Side-chain edits in a minibinder for an HxlR-type helix-turn-helix protein

This site asks a binder to handle two kinds of chemistry at once. The target, a bacterial HTH hxlR-type domain-containing protein, presents a loop rich in proline and valine, largely nonpolar and short of hydrogen-bond donors, beside helices and strands that carry positively charged arginines. The binder is a helical protein of 71 residues.

Target sequence: MSEVDLPECGVARFLLLFDGPWATLIVRELMHGPQRFGELRAALPGISAHTLTNRLRMFESRGIVNRNAYPEVPPRVVYELTDLGRSLRPVLDAMYEWGISCPTSAFTPRPDSRR

Starting binder sequence: SNEALIEELTATFIRLAEEAGMEAYIERVLAYLERKKKELPEEEYQQQAIDYLYDTITVTETVIAEKAANQ

Predicted complex (target, then binder):
Amino acid sequence: MSEVDLPECGVARFLLLFDGPWATLIVRELMHGPQRFGELRAALPGISAHTLTNRLRMFESRGIVNRNAYPEVPPRVVYELTDLGRSLRPVLDAMYEWGISCPTSAFTPRPDSRR
Amino acid sequence: SNEALIEELTATFIRLAEEAGMEAYIERVLAYLERKKKELPEEEYQQQAIDYLYDTITVTETVIAEKAANQ
Repeated sequence: MSEVDLPECGVARFLLLFDGPWATLIVRELMHGPQRFGELRAALPGISAHTLTNRLRMFESRGIVNRNAYPEVPPRVVYELTDLGRSLRPVLDAMYEWGISCPTSAFTPRPDSRR
Repeated sequence: SNEALIEELTATFIRLAEEAGMEAYIERVLAYLERKKKELPEEEYQQQAIDYLYDTITVTETVIAEKAANQ
């Protein structure tokens, strides 16, 4: 995305990088330290290998994640956060606190009033 | 299907690895996958092979990128 197309809203800019159900969860897992692809998949039940690969590649291209790859058998591919990636920690902390304090009723849709 | 995905990923890996001049790596990877196919139940093998093949593609792409950067 070019500089001319950047939204003025910081939340909107954030969402250009961190959209969908997996983006922030992947970064959260990497806050624990460098991890292999299979370790990330195991920590994120339900994510497909395709989704995880695409997200990690996007994060690498945007300077959020570093990738170290070694042509071994089995291959060794290790992902870790950059300083930019680690700077997401206060945001993740705020999301966690809000989510934990959110009333559980918020996670059950209200009945449809139409018949 | 997982079988179709494995075939696609294997073909992609071989193509990229040949581009990178990594023919010996292809042989080792295919031998490893063949061994795992014999050792594991089919469903378990397919899941591990998919993850493994994504990693081999990643490794191969990294080598290609490093060679391009040194040109």

All structures and all changes in binding described here come from computation, and none has been measured. Each step makes one edit to the reference, meaning the best design so far, which at first is the starting binder.

1. The edit is R28→F, in the binder's second helix, where the arginine rests against V73 of the target loop. The variant ranks worse. It has no reliable modelled placement on the target, so the contacts of the phenylalanine are unknown. A flexible chain with a water-friendly tip may suit this spot better than a rigid ring.

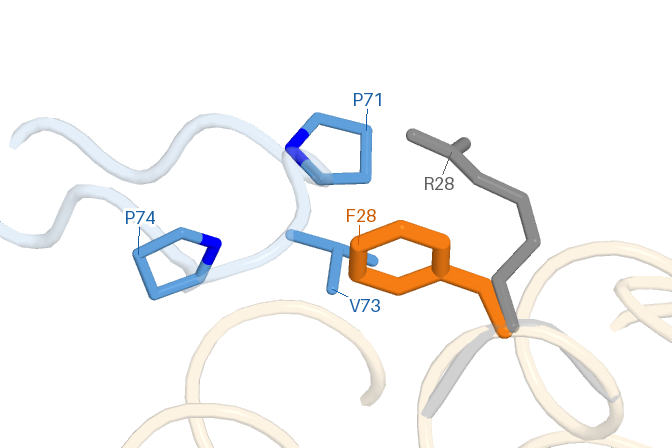
R28→F is laid onto the reference pose near target P71, V73 and P74, with the old side chain gray, the new one orange and target residues blue. In every panel, a dashed line is a polar contact in that particular model; the description keeps to bonds found in a majority of the models.

2. M22→R replaces a second-helix methionine that only grazes target P71. The modelled interaction gets weaker, and the position of the bound variant is uncertain. So small a contact hardly explains the result, though the methionine may also support the binder's own packing in a way that a charged residue cannot.

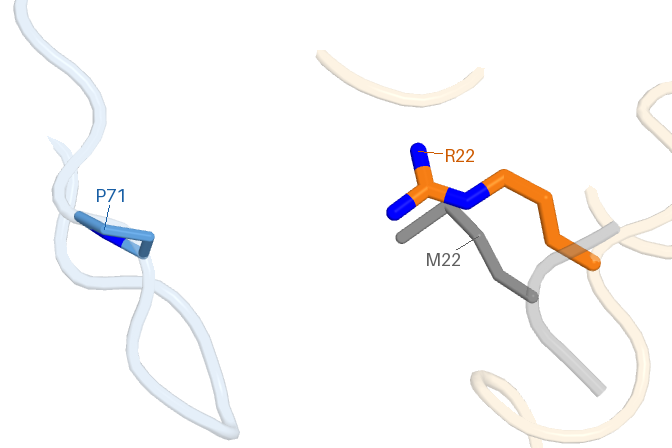
The binder edit M22→R is shown beside target P71.

3. Binder Y25 lies against target P71 and V73 and makes a hydrogen bond to the backbone of E72. With Y25→E, the design is expected to be a weaker binder. No dependable complex emerges. Glutamate probably fails on two counts, since it has no ring to cover the loop and, when charged, no side-chain hydrogen to donate.

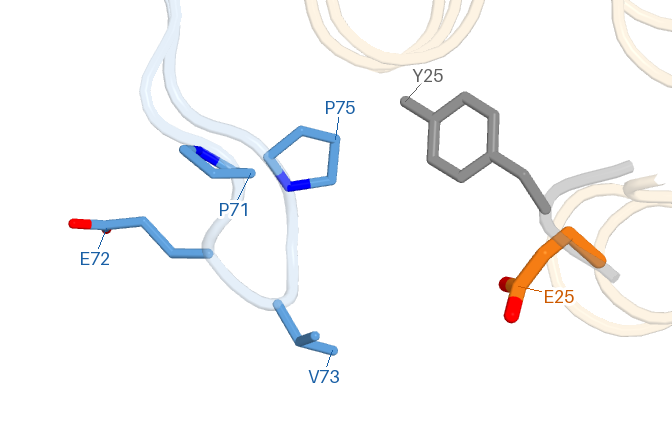
Y25→E appears with target P71, E72, V73 and P75.

4. T58→I changes a third-helix threonine that touches R67 and V77 on the target's strands. The ranking is about the same, and the reference keeps threonine. Isoleucine meets the same target residues, which suggests that the hydroxyl is dispensable and that extra nonpolar bulk finds little more to do.

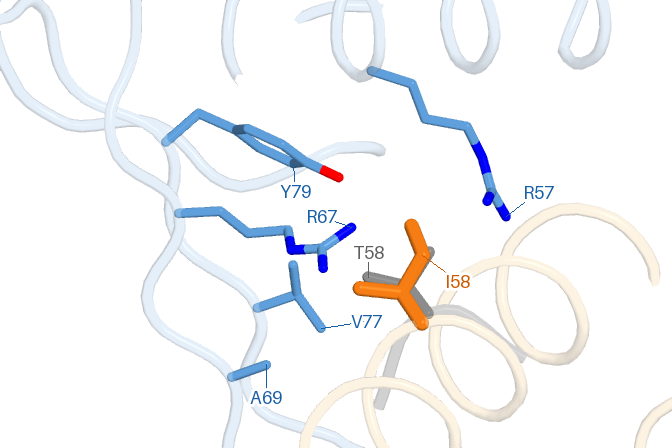
T58→I is shown among target R57, R67, A69, V77 and Y79.

5. Y25→R puts a positive charge in place of the tyrosine that spans target P71 and V73 and bonds to the E72 backbone. The modelled interface deteriorates, and no trustworthy arrangement is available to inspect. Arginine can donate hydrogen bonds, so a donor alone seems insufficient. With both charges disfavored, loss of the tyrosine's shape is a likelier cause than the sign of the charge.

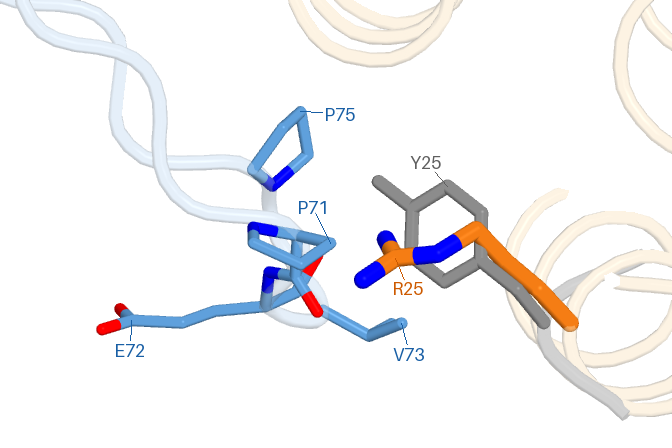
Y25→R is overlaid on the reference pose beside target P71, E72, V73 and P75.

6. D51→E lengthens by one methylene the third-helix aspartate that forms a salt bridge with target R41. This variant ranks worse than the reference. Its bound geometry is unresolved, but because the charge is unchanged, the reach or flexibility of the side chain probably matters.

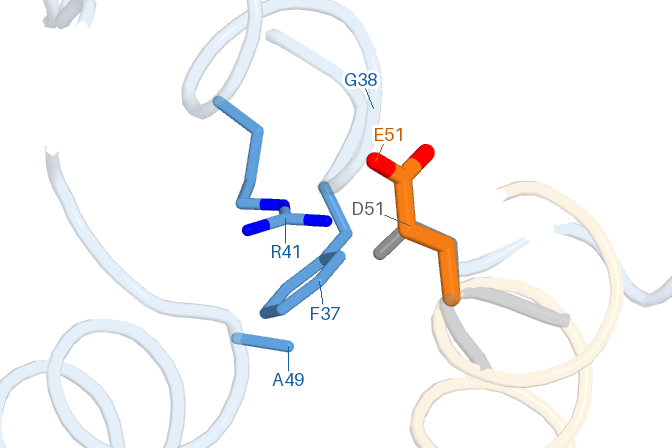
D51→E is laid onto the reference pose with target F37, G38, R41 and A49.

7. Further along the third helix, T62→Y replaces a threonine that hydrogen-bonds to target R67 and sits against A69. The modelled interaction weakens. The variant cannot be placed with any certainty, and one possibility is that the large ring does not fit where the short threonine approaches the strand.

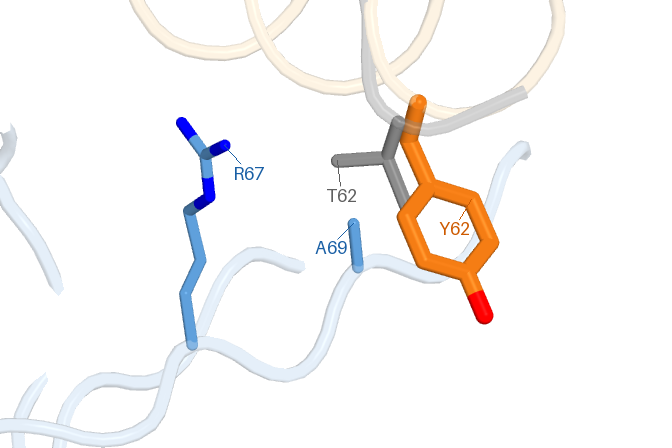
T62→Y is shown next to target R67 and A69.

8. Y25→I sets a branched hydrocarbon where the tyrosine contacts target P71, V73 and the backbone of E72. The result is expected to be a weaker binder, and its docking is ill defined. Nonpolar character alone apparently does not replace tyrosine. Taken together, the three substitutions point to the value of a flat ring and a hydroxyl, without separating their contributions.

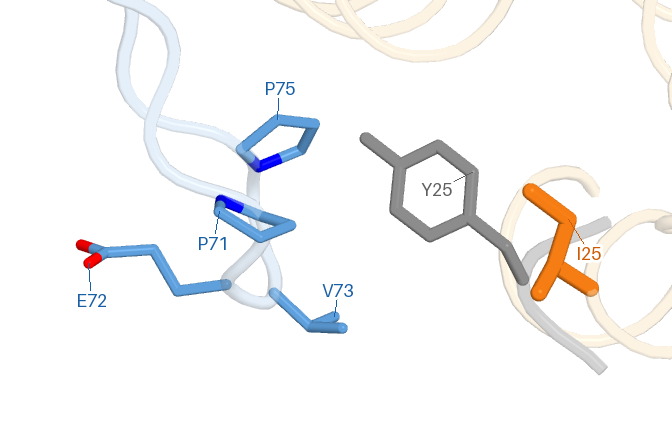
Y25→I is drawn with target P71, E72, V73 and P75.

9. I26→V trims one carbon from a second-helix residue that has no consistent contact with the target. The variant ranks better and becomes the reference. Valine makes no lasting contact either, so the interface offers no direct explanation. The smaller residue may adjust how the binder's helices settle together, and with that the position of neighboring Y25.

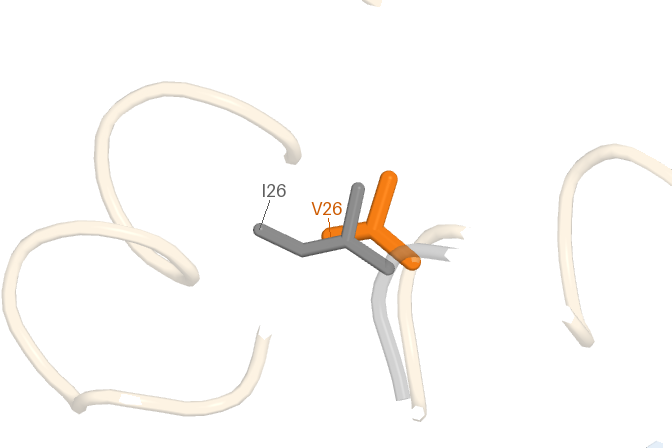
I26→V is shown with no target residue close enough to draw.

10. T58→A shortens the threonine lying against target R67 and V77 to a single methyl group. Predicted binding is essentially unchanged, and the edit is not carried forward. Alanine still reaches both residues, while binder Y52 loses contact with target P75 and binder Y54 with target H50. Those losses have no evident net cost, and position 58 appears tolerant of a smaller side chain.

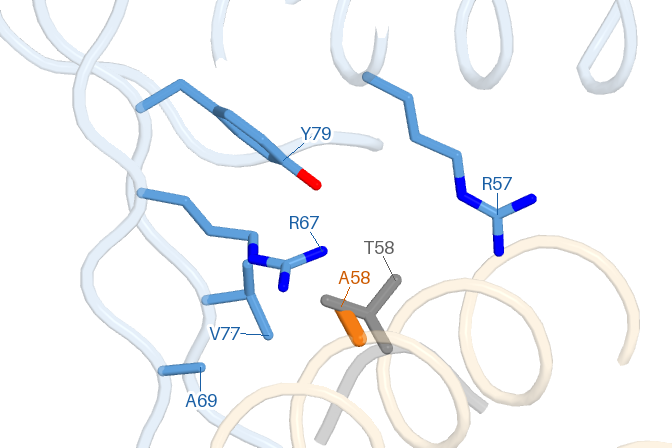
T58→A appears among target R57, R67, A69, V77 and Y79.

11. T56→G removes the side chain of a third-helix threonine that presses against target P75. The modelled interface improves greatly, and this design, which also carries V26, becomes the reference. Glycine only brushes P75, but binder V29 now contacts that proline, while binder Y54 loses its contact with target H50. Glycine usually destabilizes a helix, so something presumably outweighs that cost. A plausible reading is that threonine obstructs the loop, and its removal lets P75 settle between the second and third helices.

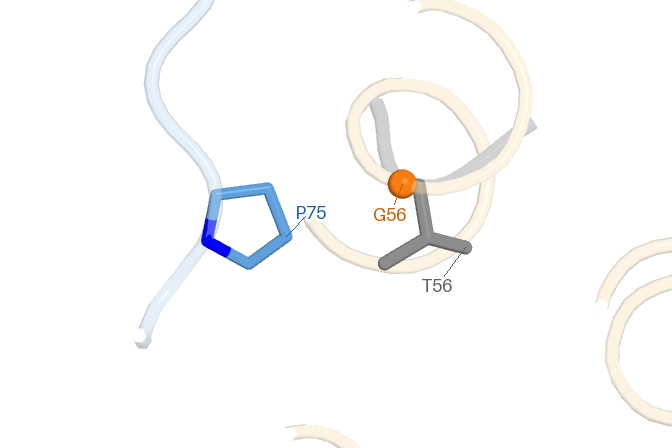
T56→G is shown beside target P75.

12. D55→W exchanges the binder aspartate that touches target P75 and V77 for a tryptophan. The modelled interaction gets much weaker, and the reference stands. There is no credible bound structure from which to read new contacts. The bulky indole, immediately next to G56, may keep the target loop from approaching closely.

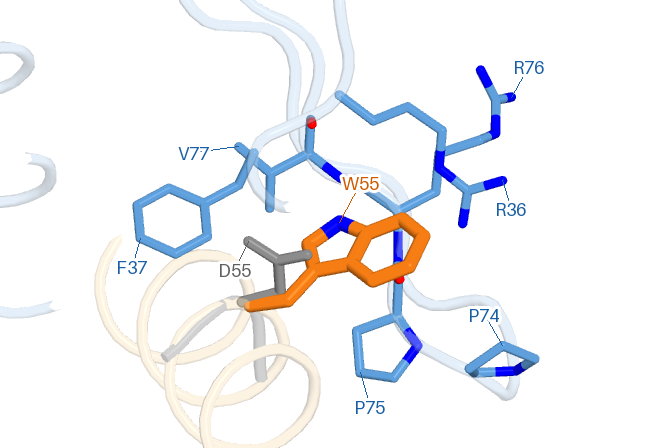
D55→W is overlaid on the reference pose with target R36, F37, P74, P75, R76 and V77.

13. L5→E introduces an acid into the first helix, at a leucine that does not steadily touch the target. The design is expected to be a stronger binder and takes over as the reference, retaining V26 and G56. Glutamate also lacks a persistent target partner, so direct contacts do not account for the gain. A negative charge near the start of a helix can stabilize it, and it might also favor an arginine-bearing site from a distance.

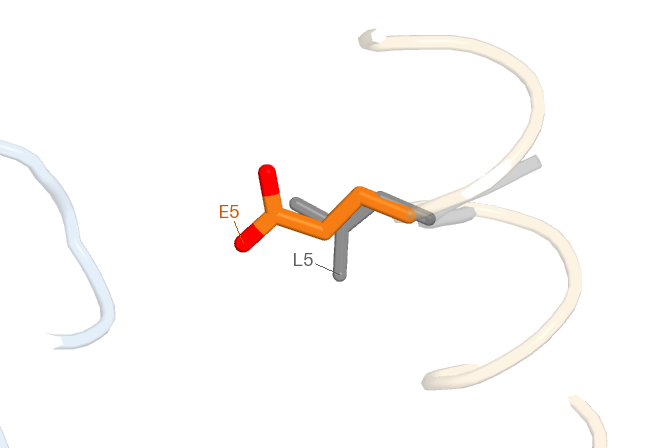
L5→E is shown without target residues, as none lies near enough.

14. T58→V swaps the hydroxyl for a methyl group on the threonine that meets target R67 and V77. The variant ranks about level with the reference, so threonine stays. Valine keeps the same partners, as isoleucine and alanine do. This contact seems to need neither a hydroxyl nor a precise size within that range.

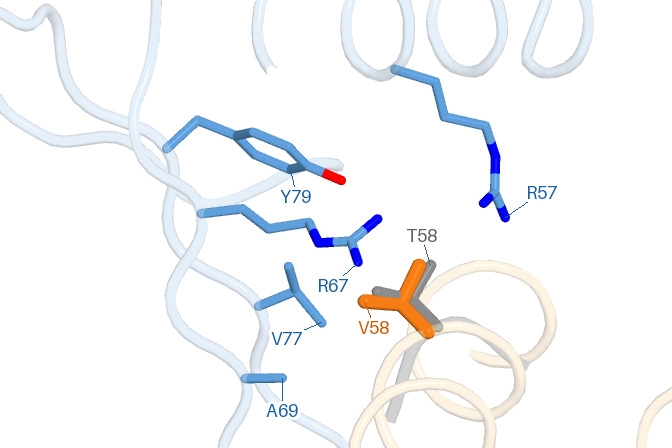
T58→V is drawn with target R57, R67, A69, V77 and Y79.

15. D51→E is now made in the current reference, where the aspartate nestles against target F37, G38 and R41 and forms a salt bridge with the arginine. The modelled interface deteriorates, and the edit is dropped. Glutamate preserves the salt bridge and the contacts with F37 and R41 but no longer touches G38. In line with step 6, the shorter acid probably combines charge pairing with a closer fit to the target helix.

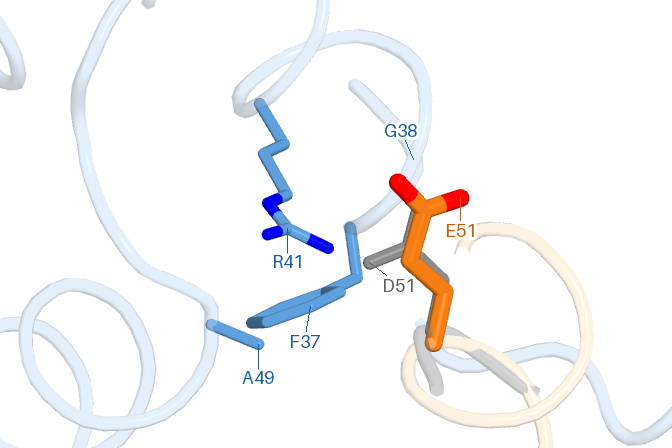
D51→E is shown with target F37, G38, R41 and A49.

16. D55→L replaces the aspartate against target P75 and V77 with a nonpolar side chain of similar branching. The variant ranks worse and is set aside. Leucine keeps both contacts and adds target F37, and binder T62 gains a hydrogen bond to target R67, while binder D51 loses touch with target G38. Added contacts thus need not improve a prediction. Leucine and tryptophan both add bulk and remove a negative charge, and either change could be responsible.

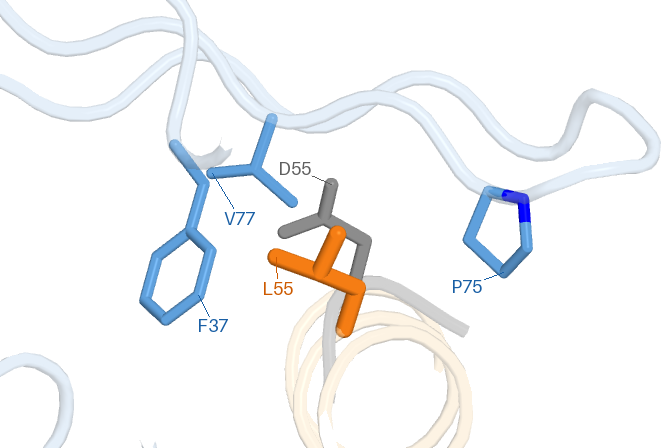
D55→L appears beside target F37, P75 and V77.

The best design of the series is the reference from step 13, which carries L5→E, I26→V and T56→G. It ranks far better than the starting binder, and its interface is predicted with confidence.

Final binder sequence: SNEAEIEELTATFIRLAEEAGMEAYVERVLAYLERKKKELPEEEYQQQAIDYLYDGITVTETVIAEKAANQ

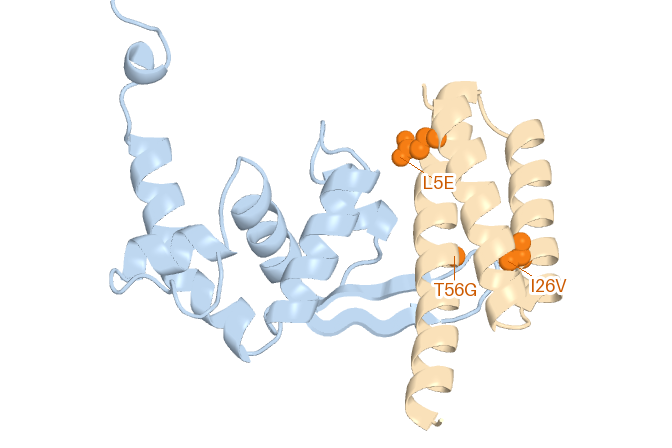
The whole final complex is shown with the target pale blue, the binder pale orange and the side chains that differ from the start as orange spheres.

The predictions favor a binder that cradles the target's proline-rich loop with aromatic side chains and leaves room for P75. Binder Y25 covers target P71 to V73 and bonds to the E72 backbone, and it is preferred to glutamate, arginine or isoleucine. Binder R28, against target V73, is preferred to phenylalanine. Binder Y32, Y52 and V59 also line the loop, though no edit tests them. The largest predicted gain comes from glycine at binder position 56, with V29 then reaching target P75.

Beside the loop, the predictions favor short acids on the binder: D51 paired with target R41, and D55 against target P75 and V77. In the final model, binder E61 also pairs with target R57, the backbone of binder Q47 bonds to target R41, and binder Y54 covers target F37, A49, H50 and T53, all untested by edits. Binder position 58 accepts alanine, valine or isoleucine about as well as threonine, while V26 and E5 are favored despite having no steady target contact. The changes to avoid, as modelled, are a longer acid at binder position 51, leucine or especially tryptophan at 55, tyrosine at 62, arginine at 22, and loss of the tyrosine at 25.